An arginine on one of the target's helices sits at the heart of this binding site, offering both a charged tip for hydrogen bonds and a long stalk to pack against. The target is a UBX domain-containing protein from Haemonchus placei, and the binder is a helical miniprotein of 72 residues.

Target sequence: MCISRRGGLIFFICFFKEARKAKASGLPPPEASAPTQASSSPAPKTEYKEAMIQVRLPSGQAVRQSFGASEPLSAVRLWLEINHSDGTPFSLLMPFPRKLMTDEDYDKPLKELGLVPSANFVMTR

Starting binder: SEAEAFLARLSERDRRFFRVAARLLAAQPNPEEAFERLARRMEALARRRRRYRVYYYRFRFFRRFFRLLRAQ

Structure prediction before any mutation:
């Protein structure tokens, strides 16, 4: 239900939320078999669903944000562009092991890049 | 609708990008202003640096998408 309009962006977000809802609601039958009561042992070494990403800005300040493990590295870059950048060009450097992230890396999920459950970057010029 | 047709033409990579961009921009005090500011920045950077052209094209499609939504 898209209620009001704060502009096209809000409608866009509502549209994506409805798409996710439709996907979730399209599963009705299976969950009814809620055999959830299966006595489960403690979860094994877990699949991390989130990554805590820390970025050190040129100012020396470190900023942190959590991202989904399946989200692309470009999500981290967009977050920095929106919240912590004036629009000047920058790169992301992983200091340990030392790697400058490439354009090819930005389309890969954080999990594939080995950045889950956490990673550190330096924003560099 | 035209908006749905536009989204249907995007690759899964581009839809993923837009989904992330929409979430991040929605957290801004004025999401439409933040989007326009970011799109202008990416366009200027794309003219100076080739590696920024992918972001420019993605934001250009994003801006066109919002214009289509507002026209409806």
């Amino acid at each position: 239900m898209c209620i009001s309009r704060r502009g096209g962006l809000i409608f866009f977000i509502c549209f994506f939320k409805e798409a996710r809802k439709a996907k979730a609601s399209g599963l009705p039958p299976p969950e009814a078999s809620a055999p959830t009561q299966a006595s489960s042992s403690p979860a094994p070494k877990t699949e991390y669903k989130e990554a805590m990403i820390q970025v050190r800005l040129p100012s020396g300040q470190a900023v942190r944000q959590s991202f989904g493990a399946s989200e692309p590295l470009s999500a981290v870059r967009l977050w920095l562009e929106i919240n912590h950048s004036d629009g000047t060009p920058f790169s992301l450097l992983m200091p340990f092991p030392r790697k400058l992230m490439t354009d090819e890396d930005y389309d890969k999920p954080l999990k594939e890049l080995g950045l889950v459950p956490s990673a550190n970057f330096v924003m560099t010029r | 609708s035209e908006a749905e047709a536009f989204l249907a033409r995007l690759s899964e990579r581009d839809r993923r990008f837009f989904r992330v961009a929409a979430r991040l921009l929605a957290a801004q005090p004025n999401p439409e202003e933040a989007f326009e500011r970011l799109a202008r920045r990416m366009e200027a950077l794309a003219r100076r640096r080739r590696r920024y052209r992918v972001y420019y094209y993605r934001f250009r499609f994003f801006r066109r998408f919002f214009r289509l939504l507002r026209a409806q």

That arginine is the target's R77. Near it are hydrophobic L78 and I82, and the acids E71, E81, D103 and D107. The binder initially covers this surface with helices 2 to 4, and also touches the target's N-terminal stretch around F12. Every structure and binding outcome here is computed, not measured. Each variant builds on the working design, meaning the best one so far.

Is R23H/F62V/L69S predicted to bind the target worse than the starting design? Yes, worse. The substitutions remove the arginine that pairs with the target's E71 and shrink two side chains resting on its F12. The variant has no reliable pose, so we can't tell which change matters.

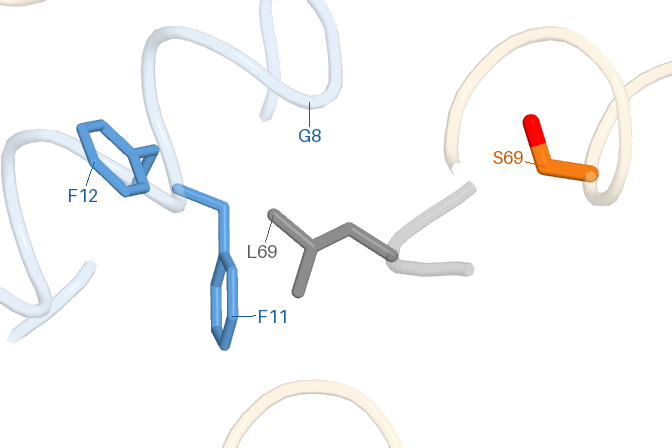
L69S overlaid on the earlier pose near the target's G8, F11 and F12, with the old side chain gray, the new one orange and target residues blue. Dashes in these pictures mark polar contacts in a single prediction; the text goes by what most predictions agree on, which may be fewer bonds.

A quick check on V20A/A26L/R58K: gain, loss or wash? A large predicted gain, and this becomes the working design. The pose shifts, and binder position 20 moves from the target's A75 to E71. Position 26 gives up the target's I13, while K58 preserves the salt bridge to D107. The binder's R16 now reaches P109, and its L24 reaches A75. A smaller residue at 20 may let helix 2 settle better, though the three changes share the credit.

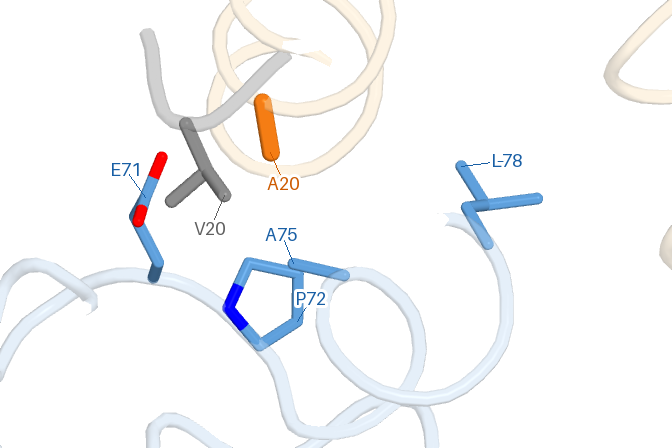
V20A with the target's E71, P72, A75 and L78.

Will the target be bound less tightly after F17A/A20M/L24A? Yes, far less tightly, by prediction, and no dependable pose emerges. The binder's F17 and L24 had covered the target's S74, A75, L78 and W79. Trimming both probably hollows out the hydrophobic contact, while methionine adds bulk where alanine lay against the target's E71.

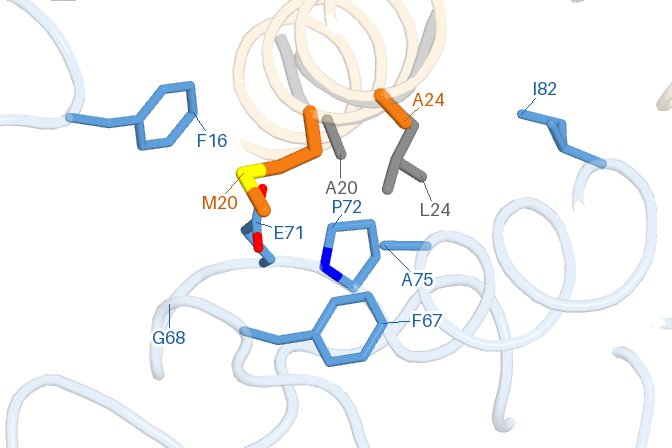
L24A and A20M overlaid on the earlier pose, near the target's E71, P72, A75 and I82.

Does L24I/Y55F outperform the working design? No, it is predicted to underperform. In a shifted pose, the binder's I24 keeps the target's A75 and W79 but loses L78. F55 only grazes the target's S74, where tyrosine had packed against both S74 and R77. Thinner packing at the center may be the cost.

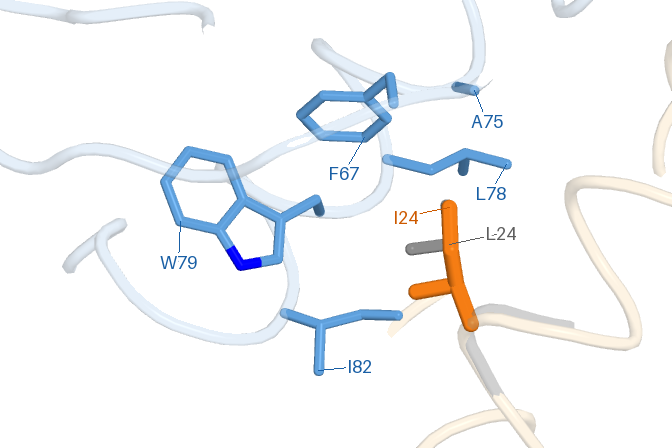
L24I with the target's A75, L78 and W79, the old binder overlaid on the new pose.

Is R16L/Y55E going to bind worse? Yes, the prediction is worse. The binder's residue 16 trades the target's P72 and P109 for S70, and E55 finds no lasting partner. The pose moves, and the binder's Y52 loses its hydrogen bond to R77. Glutamate might seem a natural match for that arginine, but it probably cannot replace a ring's packing surface.

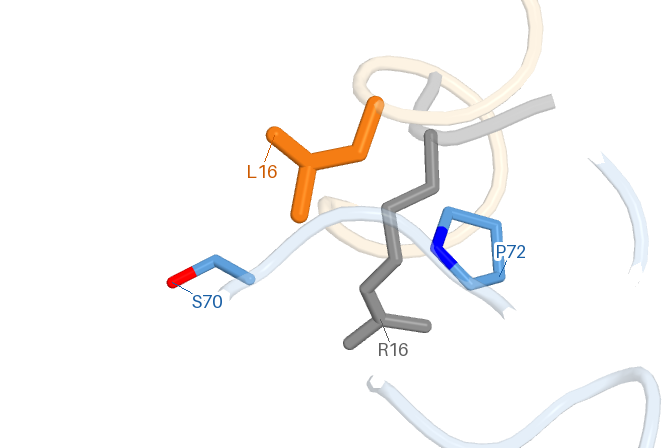
R16L with the target's S70 and P72, the old binder overlaid on the new pose.

And A22M/L24I: gain, loss or wash? A large predicted loss. The binder's M22 adds a contact with the target's F12, and I24 keeps all three of leucine's partners. The pose shifts, but the contacts themselves don't explain the drop.

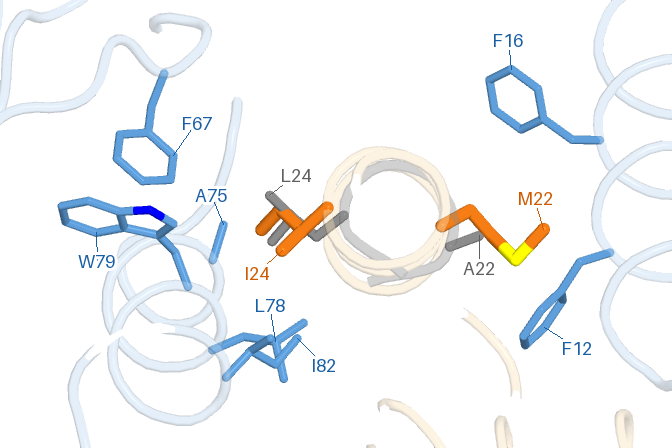
L24I and A22M with the target's F12, A75, L78 and W79, the old binder overlaid on the new pose.

Will binding be looser after F17L/Y55F? Yes, it is predicted to be much looser. The binder's residue 17 slides from the target's L78 toward P72, and residue 55 leaves S74 and R77 for L78. As the pose changes, the binder's R16 loses both target prolines and its L24 loses A75. The ring at 17 may help hold helix 2 in register.

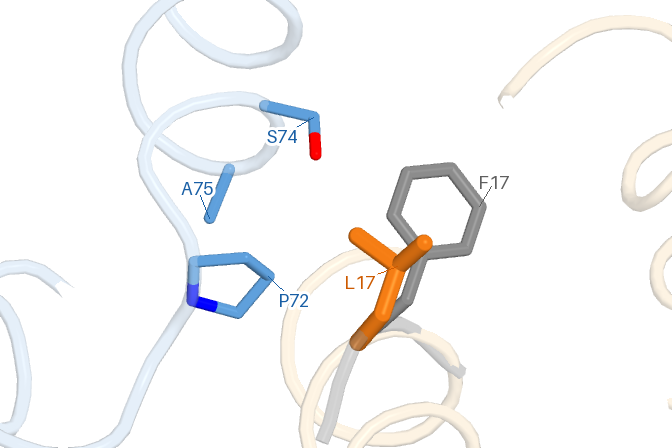
F17L with the target's P72, S74 and A75, the old binder overlaid on the new pose.

Is it fair to say A34T/Y55F beats the working design? Yes, it is predicted to bind better, and both substitutions carry forward. The binder's T34 reaches the target's I82, which alanine did not, and F55 packs on R77 and Y106, although F17 slips off L78. Y55F also appeared in two losing variants, so its value may depend on its companions, or threonine may be supplying the benefit.

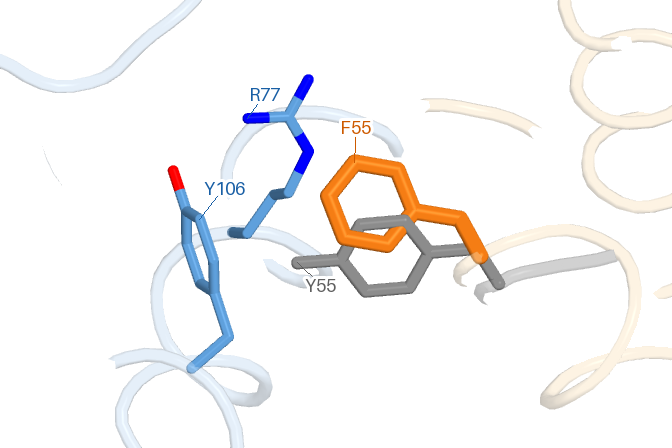
Y55F with the target's R77 and Y106, the old binder overlaid on the new pose.

Does R13S/R19E/Y57R bind the target worse? No, about equally in the prediction, so the working design stands. The binder's S13 hydrogen-bonds to the target's D107 and R57 forms a salt bridge with it, while E19 lets go of F12. However, the shifted pose brings the binder's D14 close to the like-charged D107 and pulls its R16 off P72 and P109. These changes plausibly cancel.

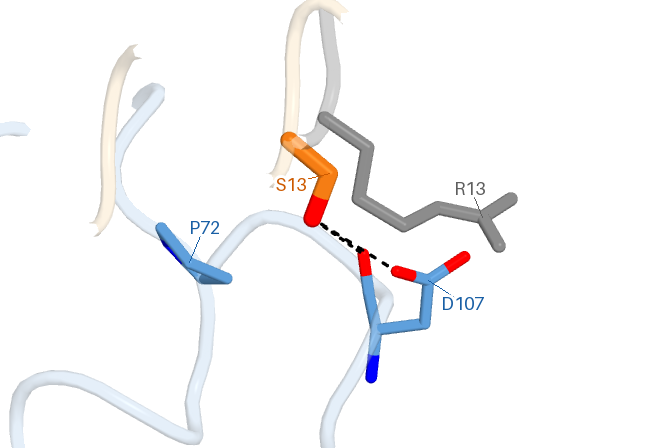
R13S with the target's P72 and D107, the old binder overlaid on the new pose.

Gain, loss or wash for E12K/R19F/T34L? A large loss in modelled binding. Binder position 12 stays off the target, F19 adds the target's G8 to its contact with F12, and L34 still meets I82. More contacts form along the target's N-terminal stretch, so nothing obvious accounts for the decline.

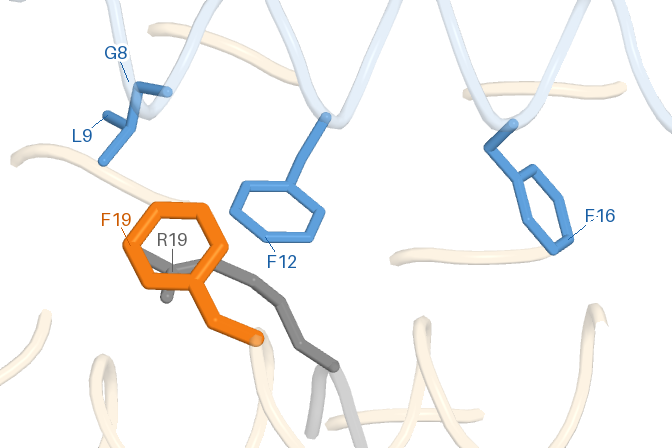
R19F with the target's G8, L9, F12 and F16.

Will the target be held less tightly after R51L? No, more tightly according to the prediction, and this is the new working design. The binder's arginine had a salt bridge to the target's D103, whereas leucine packs against R77, D103 and Y106. The binder's Y52 also gains a hydrogen bond to E81, and its F17 returns to L78, though L24 leaves W79. This substitution stands alone, so the credit is clear. Filling the space between an arginine stalk and an aromatic ring appears to be worth more than the charge pair.

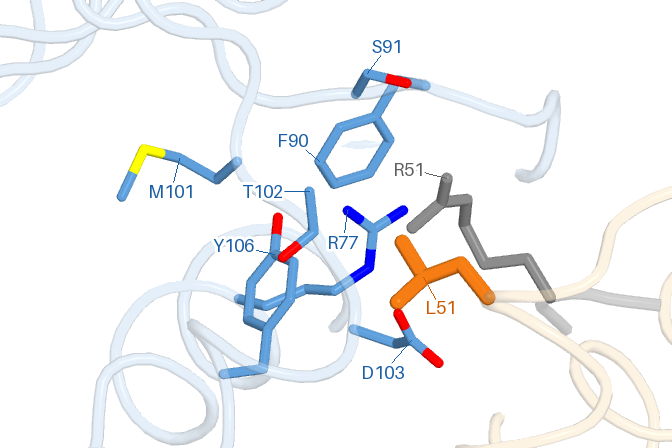
R51L with the target's R77, D103 and Y106.

Does R37Q/R49Y improve on the working design? No, it is predicted to fall far short, with no trustworthy pose. The binder's R37 had only brushed the target's I82, and its R49 lay on P89. Losing two positive charges against an acidic site could matter, but such light contacts offer little explanation.

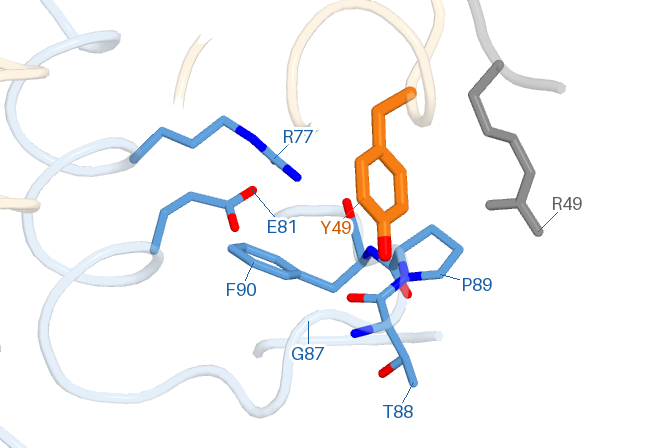
R49Y overlaid on the earlier pose, near the target's G87, T88, P89 and F90.

Is A21G/L24I expected to bind worse? No, about equally, and it is not kept. Binder residue 21 skims the target's L78 either way, and I24 retains A75 and L78. Isoleucine can evidently be tolerated here, so its earlier losses may reflect the accompanying substitutions or the different background.

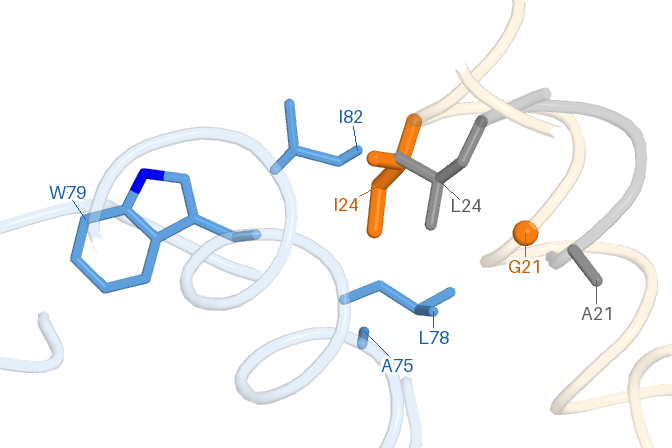
L24I and A21G with the target's A75, L78, W79 and I82.

What about R13S/L26F/R50G: gain, loss or wash? A large predicted loss. This time the binder's S13 scarcely reaches the target's D107, and F26 has no steady contact. G50 drops a slight touch on D103, which the binder's L51 and V54 also lose. Glycine may loosen the start of helix 4, though its effect isn't isolated.

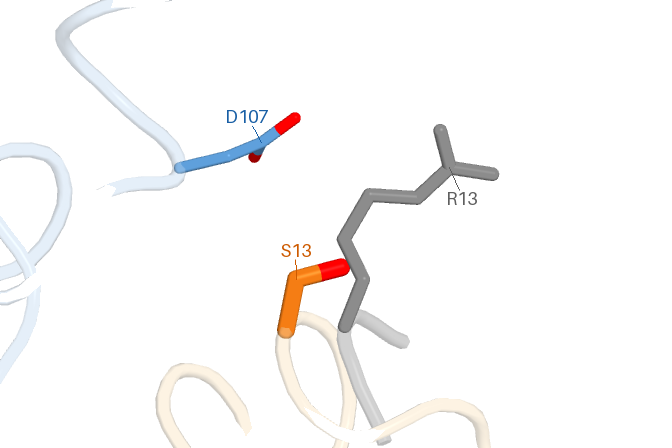
R13S with the target's D107.

Will M42K loosen the hold on the target? Yes, predicted binding is weaker. Lysine replaces methionine's packing on the target's E81 with a salt bridge, but the binder's R41 loses its own bridge to that residue. The pose shifts, taking the binder's F17 off L78 and its A20 off P72. A second positive charge here seems to disturb the wider fit.

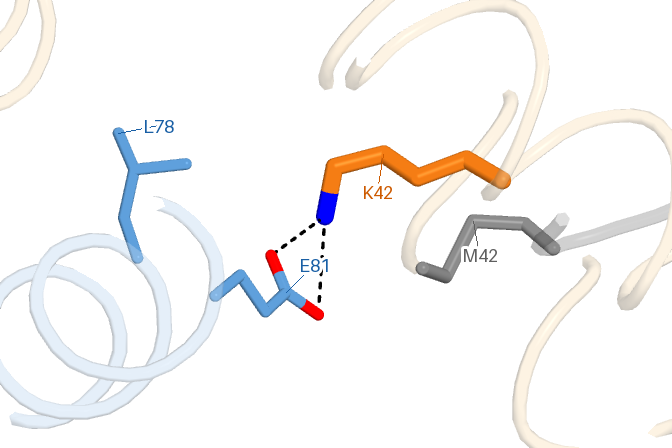
M42K with the target's L78 and E81.

Does R41N/M42T outperform the working design? No, predicted performance is on par, and the working design stays. The binder's N41 keeps the target's G87, but both positions release E81, as does Y52. The binder's R37 may compensate through new hydrogen bonds to the backbone of E81 and I82. The salt bridge from position 41 therefore looks replaceable.

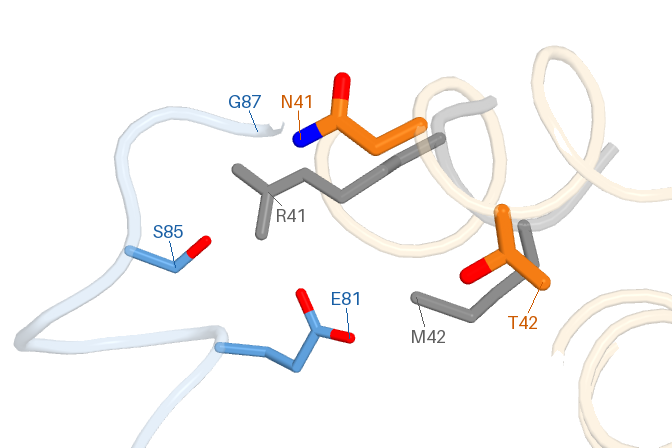
R41N and M42T with the target's E81, S85 and G87.

Is A20K/L24F/R41K going to bind worse? Yes, far worse by prediction, and its pose is uncertain. Larger side chains replace the binder's A20, against the target's P72, and its L24, against A75 and L78. Lysine also replaces the arginine bonded to E81. Crowding under helix 2 is a plausible cause, though the three effects can't be separated.

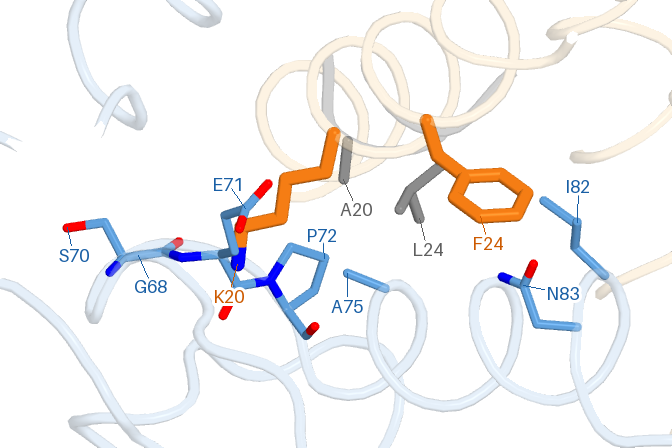
L24F and A20K overlaid on the earlier pose, near the target's E71, P72, A75 and I82.

The best design overall carries V20A/A26L/A34T/R51L/Y55F/R58K. It has a confidently modelled interface and is predicted to bind far better than the start.

Final binder: SEAEAFLARLSERDRRFFRAAARLLLAQPNPEETFERLARRMEALARRRRLYRVFYYKFRFFRRFFRLLRAQ

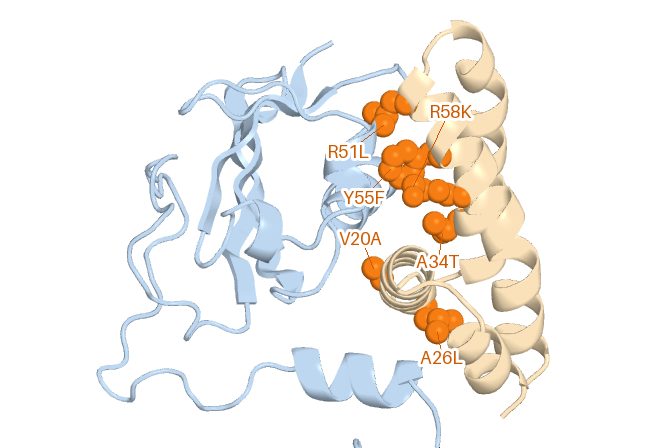
The final complex, with the target pale blue, the binder pale orange and side chains that differ from the start as orange spheres.

The predictions favor a binder that wraps the target's R77, with leucine at 51 and an aromatic ring at 55 packing between it and Y106, and Y52 supplying hydrogen bonds. The leucine has the most direct support. On helix 2, they favor F17 and a medium aliphatic residue at 24 over the target's L78, with a small residue at 20. Binder residues T34 and L38 cover I82, while R16, R23 and K58 meet the rim at P109, E71 and D107.

They disfavor lysine at 42, and variants that shrink 17, enlarge 20 or put an acid at 55, although those last three were only tried alongside other changes. Extra contacts near the target's F12 bring no predicted reward, and a new salt bridge is a poor bargain when it disturbs the packing around it.